Side-chain replacements in a minibinder against a bacterial metal-binding protein

The target is a bacterial metal-binding protein, with this sequence: MPGTAQDASSSADKQTHSRDRLQEITVYKSPSCGCCAAWVTYLEEEGFSVTSINSEDMDSVKTKFGLPSQSLASCHTALAGDYLIEGHVPASDIKKLLAEKPKAIKGLTAPGMPALSPGMGSRDPKDYDVLSFTSTGKTAIYSSY

The starting minibinder has this sequence: MSEEEFERILKKFKKDFFKSLRSWFKNNPPKSEEELRKTVINMYKQNVEYGEYPPYLSEEDYKELKERALERMEEVVEEFIEEYKNQ

Every structure and effect described here comes from a prediction model, and no binding was measured.

We begin with S23L+E49N, which is predicted to be neutral. In the binder's first helix, S23 hydrogen-bonds to the backbone of target A115 and M120. Leucine gives up those bonds and lies against A115 and G121, while binder S20 loses its bond to target M113. In the second helix, N49 removes a negative charge near target D59 and makes a backbone hydrogen bond with target Q70. Gains and losses may cancel, and the starting design remains the parent, the design on which the next replacements are made.

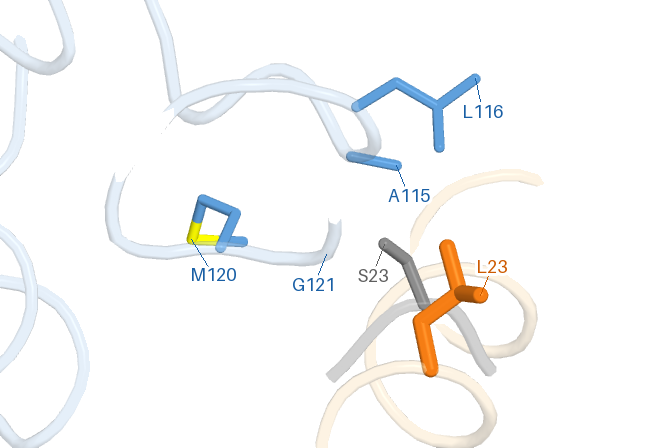
S23L is shown with the old side chain in gray, the new one in orange, and target A115, L116, M120 and G121 in blue. The close-ups each come from a single predicted structure, whose polar contacts are dashed; a bond that most other predictions lack is treated as absent in the text.

The next step, Y50S, comes out behind in the prediction. From the second helix, the tyrosine packs against target M58, K62, S74 and C75 and hydrogen-bonds to D59. Serine reaches only A73 and S74, bonding to the backbone of the latter, and other contacts shift around it. A small hydroxyl side chain seems a poor substitute for a ring that spans this patch.

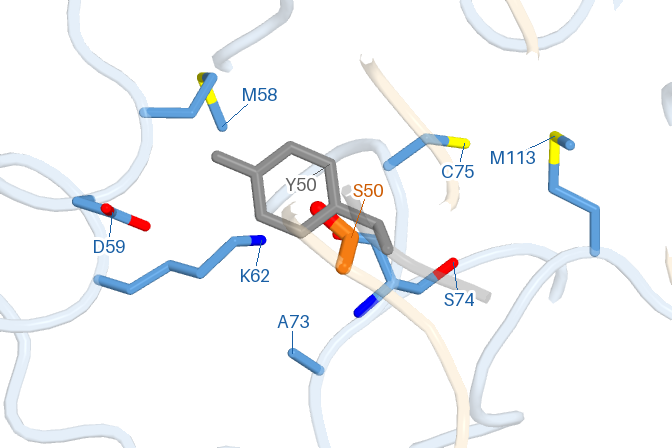
Y50S is shown with target M58, D59, K62, A73, S74 and C75.

S20G+N27Q is predicted to weaken binding. In the parent, these first-helix residues both hydrogen-bond to target backbone, S20 at M113 and N27 at G121. Glycine has no hydroxyl and tends to loosen a helix, while glutamine carries its amide farther out. Either could matter, but the model cannot place this variant reliably, so we have no new contacts to inspect.

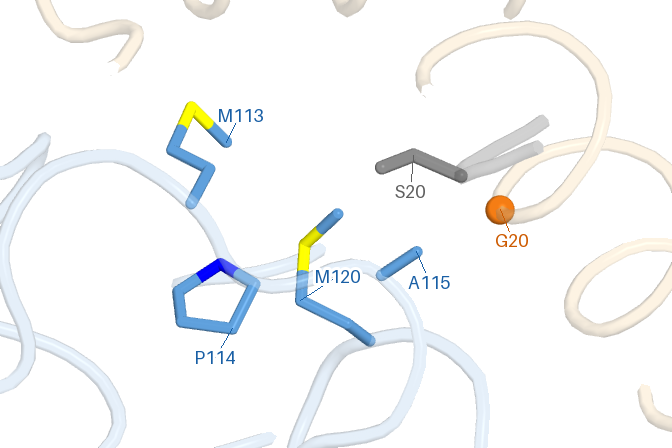
S20G is shown beside target M113, P114, A115 and M120.

Now take Q46V, which falls far behind in the prediction. Q46, in the second helix, rests against target C33 and M113, and with valine there is no dependable docking arrangement. Valine is short, branched close to the backbone and less comfortable in a helix, so it plausibly fails to reach the surface that glutamine covers.

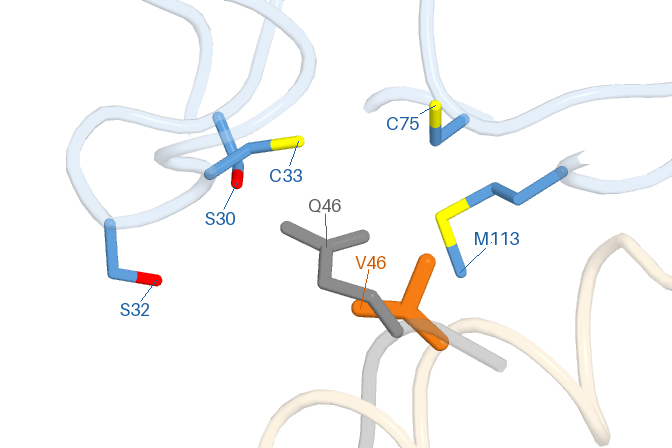
Q46V is shown among target S30, S32, C33, C75 and M113.

Q46E+Y50M is inferior by the score. The pair puts a negative charge where the binder meets target C33 and M113, and exchanges the tyrosine for a flexible chain that cannot donate a hydrogen bond to target D59. The modelled placement is uncertain, and we cannot divide the loss between the two replacements.

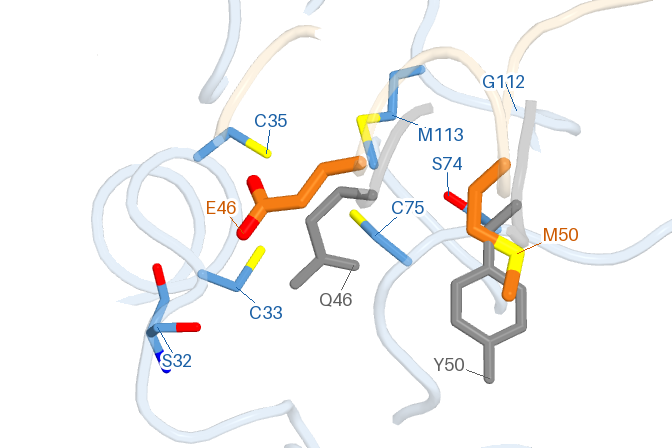
Y50M and Q46E are shown with target S32, C33, C35, S74, C75 and M113.

With S20N+Q46F, the predicted effect is deleterious. Asparagine is bulkier than the serine that bonds to the backbone of target M113, and phenylalanine brings a ring to the site beside target C33 and M113. No trustworthy complex emerges, so we cannot tell whether one replacement or both are responsible.

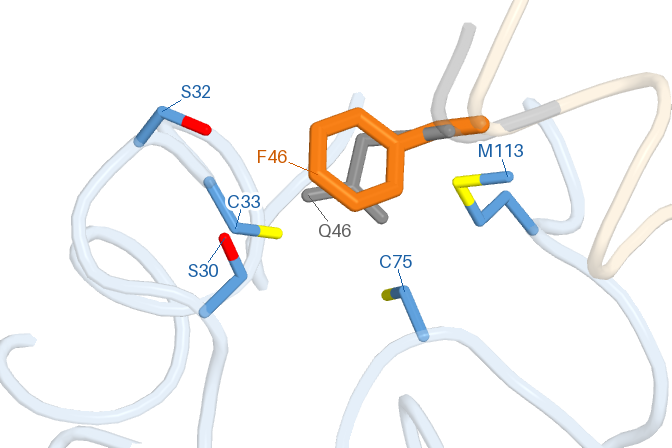
Q46F is shown near target S30, S32, C33, C75 and M113.

N27T+Q46V is predicted to weaken binding greatly. Threonine shortens the side chain that bonded to target G121, and valine again replaces the glutamine against C33 and M113. The binder's position is left unresolved. Since Q46V alone already causes a large loss, this step says little about threonine at 27.

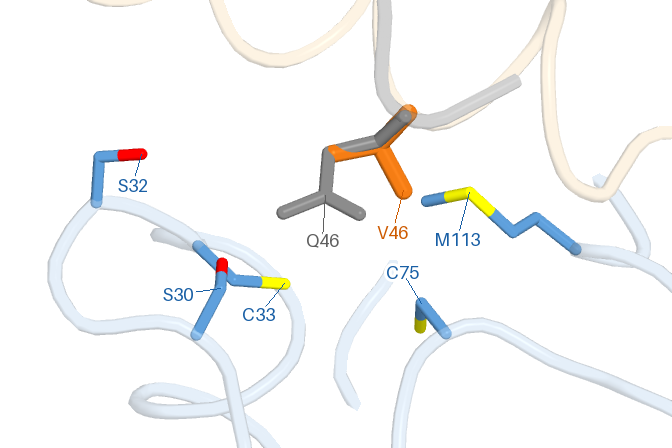
Q46V is shown with target S30, S32, C33, C75 and M113 around it.

Q46Y+Y62L also comes out far behind in the prediction. A ring with a polar tip goes in beside target C33 and M113, while the binder's third helix loses the ring that leans on target Q70. The model settles on no convincing arrangement, leaving the cause open between the two sites.

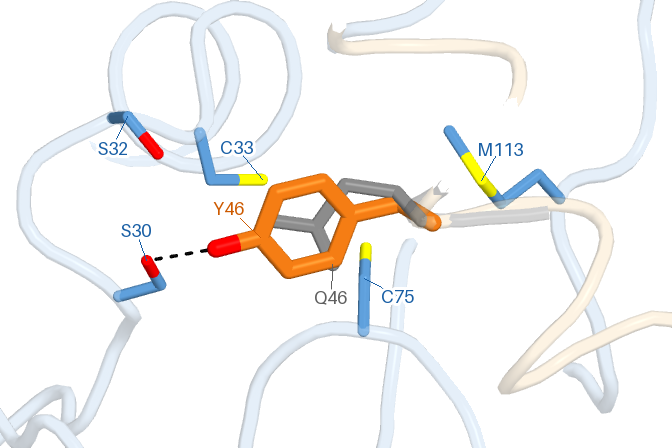
Q46Y is shown next to target S30, S32, C33, C75 and M113.

For N27K+P55V, the prediction is weaker binding. Lysine replaces the compact amide bonded to target G121 with a long, charged chain. P55 lies in a binder loop and only grazes target S71, though its rigidity may help shape that loop. These remain possibilities, because the variant's docking is too uncertain to interpret.

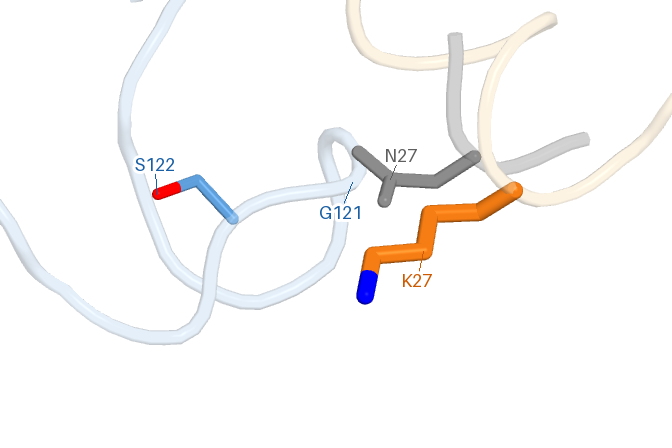
N27K is shown beside target G121 and S122.

W24I+N47W is predicted to be deleterious. In the parent's first helix, W24 covers target G34, C35, A38 and M120, and in the second, N47 touches M113. The pair removes a broad ring from one site and adds one at the other, which could leave a gap and cause crowding, but there is no reliable structure in which to check. The starting design is still the parent.

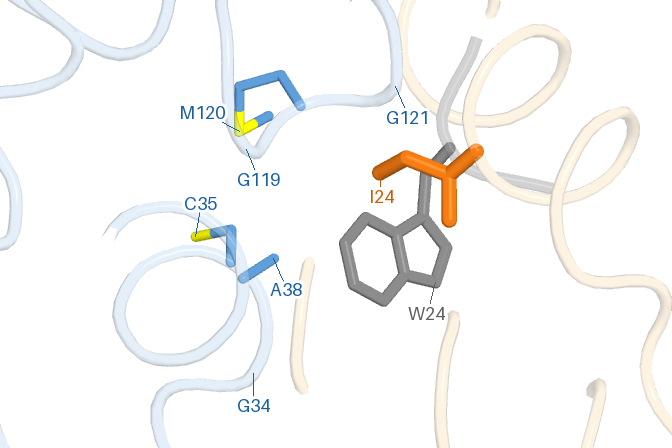
W24I is shown with target G34, C35, A38, G119, M120 and G121.

Next is E49R, and it is predicted to strengthen binding. The glutamate sat close to target D59, negative against negative, whereas arginine forms a salt bridge with it. Binder K66 also gains a hydrogen bond to target Q70, although W24 slips off A38. Turning repulsion into attraction is the likely explanation. The earlier asparagine only removed the charge, and its effect was mixed with that of S23L. E49R is carried forward in the new parent.

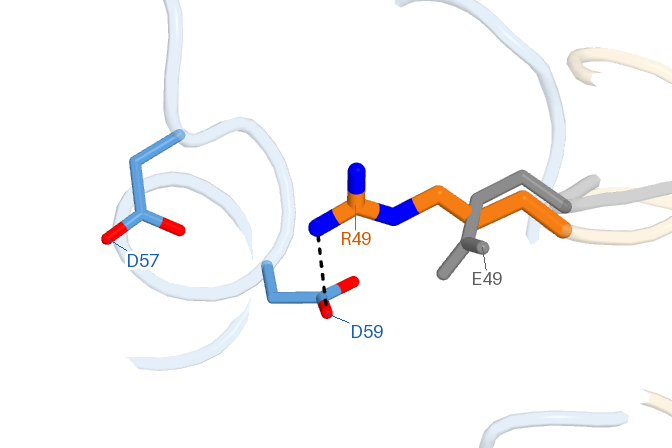
E49R is shown near target D57 and D59.

On this parent, Q46E comes out behind in the prediction. Glutamine and glutamate both pack against target M113, so the contacts alone do not explain the loss. One reasonable inference is that a charge is costly to shield from water here, with no positive partner to compensate.

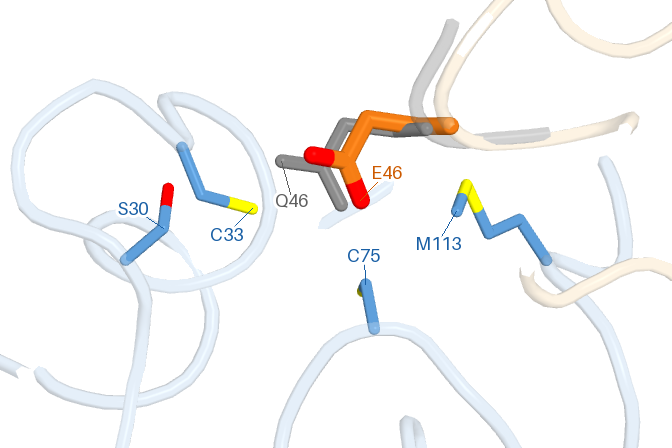
Q46E is shown with target S30, C33, C75 and M113.

W24Y is inferior to the parent by the score. Tryptophan here touches target G34 and C35, and tyrosine keeps only C35. Binder S23 also loses its bond to the backbone of target A115, and binder Y50 loses its packing on M58 and its bond to the backbone of D59. The larger ring may help seat both helices.

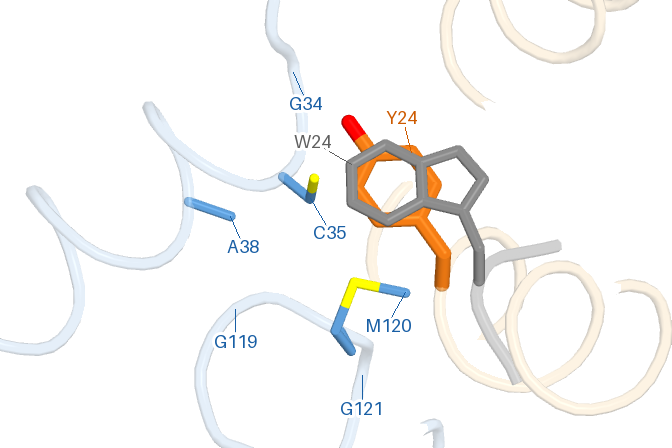
W24Y is shown among target G34, C35, A38, G119, M120 and G121.

The pair K19R+Y50L is predicted to weaken binding. In the first helix, arginine preserves the lysine's packing on target A115 and its salt bridge to D127. Leucine at 50 touches target A73, S74 and C75, but gives up M58, K62 and the hydrogen bonds to D59. Position 50 is the likelier cause, given the serine result, although leucine is not tested alone.

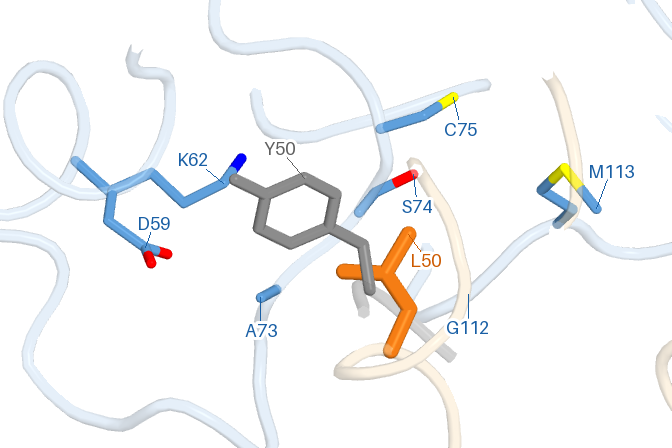
Y50L is shown with target D59, K62, A73, S74, C75 and M113.

Q46F+E52D comes out ahead in the prediction. Where the parent's glutamine touched only target M113, phenylalanine packs against S30, S32, C33 and M113. In a binder loop, D52 keeps the contact that glutamate made with target P111. Elsewhere, binder N42 bonds to the backbone of target S32, W24 regains M120 and Y62 packs on Q70, while K19 loses its salt bridge to D127.

The ring plausibly fills this uncharged site better, but the gain belongs to the pair. Recall that Q46F lost when combined with S20N on the starting design, so its companion or its background evidently matters. Both replacements pass into the new parent.

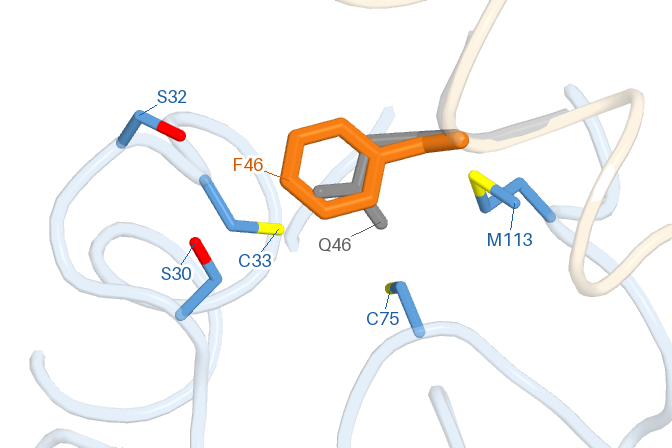
Q46F is shown against target S30, S32, C33, C75 and M113.

M1Q+K11R is predicted to be beneficial. It makes the binder's N-terminal residue more polar and exchanges one positive side chain for another in the first helix. Neither position touches the target consistently, before or after, so contacts offer no explanation. Both replacements are kept, and this design becomes the parent.

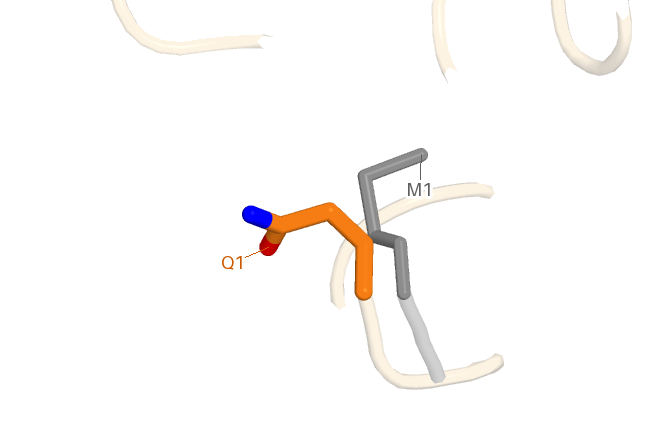
M1Q is shown with no target residue close enough to be drawn.

W24Y+I41V is far inferior by the score. Tyrosine touches the same target residues as tryptophan, G34, C35 and M120, and position 41 in the second helix has no lasting target contact with either side chain. Binder N42 loses its bond to target S32. That hardly accounts for so large a loss. The smaller valine might disturb the binder's own packing, but this step does not isolate it.

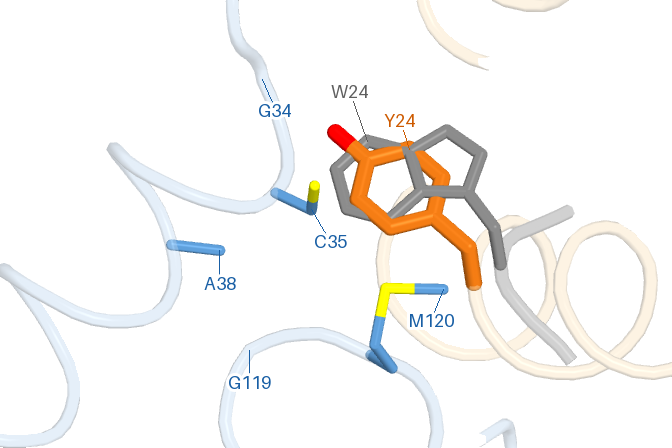
W24Y is shown beside target G34, C35, A38, G119 and M120.

W24Y+Y62L is predicted to be deleterious. Tyrosine at 24 again keeps target G34, C35 and M120, and leucine at 62 still touches target Q70. Yet binder N42 loses its bond to target S32, binder R49 its salt bridge to target D59, and binder E59 its bond to target Q70. Smaller side chains may preserve their local contacts while shifting the rest of the interface. The parent stays unchanged.

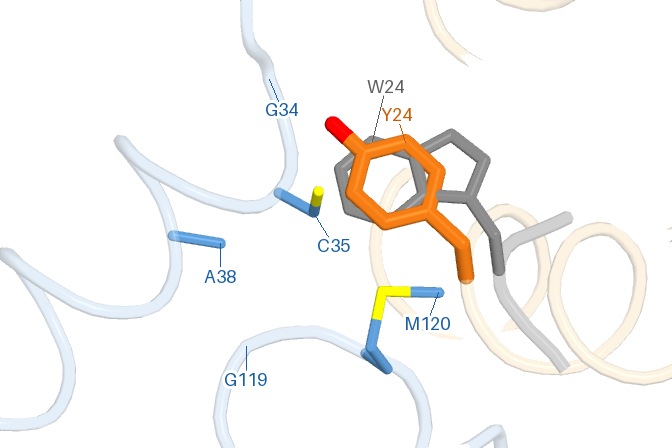
W24Y is shown with target G34, C35, A38, G119 and M120 nearby.

The best design overall therefore carries M1Q+K11R+Q46F+E49R+E52D. It comes out far ahead of the start in the prediction, and its interface is modelled with confidence.

Its sequence is: QSEEEFERILRKFKKDFFKSLRSWFKNNPPKSEEELRKTVINMYKFNVRYGDYPPYLSEEDYKELKERALERMEEVVEEFIEEYKNQ

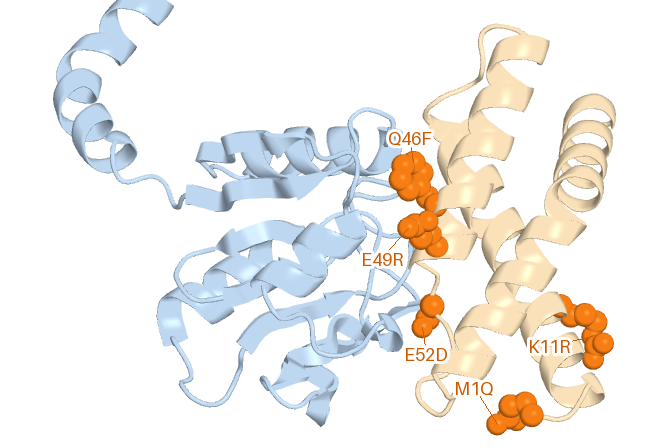
The final complex is shown with the target in pale blue, the binder in pale orange and the side chains that differ from the start as orange spheres.

So what does this target want from a binder? The predictions favor broad aromatic side chains at the main packing sites: tryptophan at 24 against target G34, C35 and M120, tyrosine at 50 across M58, K62, S74 and C75 with hydrogen bonds to D59, and phenylalanine at 46 against S30, S32, C33 and M113, at least alongside D52. They also favor a positive charge at 49, facing target D59.

Around these, the favored design uses compact polar residues, S20, S23, N27 and N42, to bond to exposed target backbone, though none is tested alone. Binder N47 rests on target M113 and D52 on P111, while the third helix meets target Q70 through E59, Y62 and K66.

The predictions disfavor a negative charge at 46 or 49, valine at 46, a smaller side chain at 24, and the loss of the ring at 50. They favor keeping those large side chains in place, with charge matched to the target and polar groups within reach of its backbone.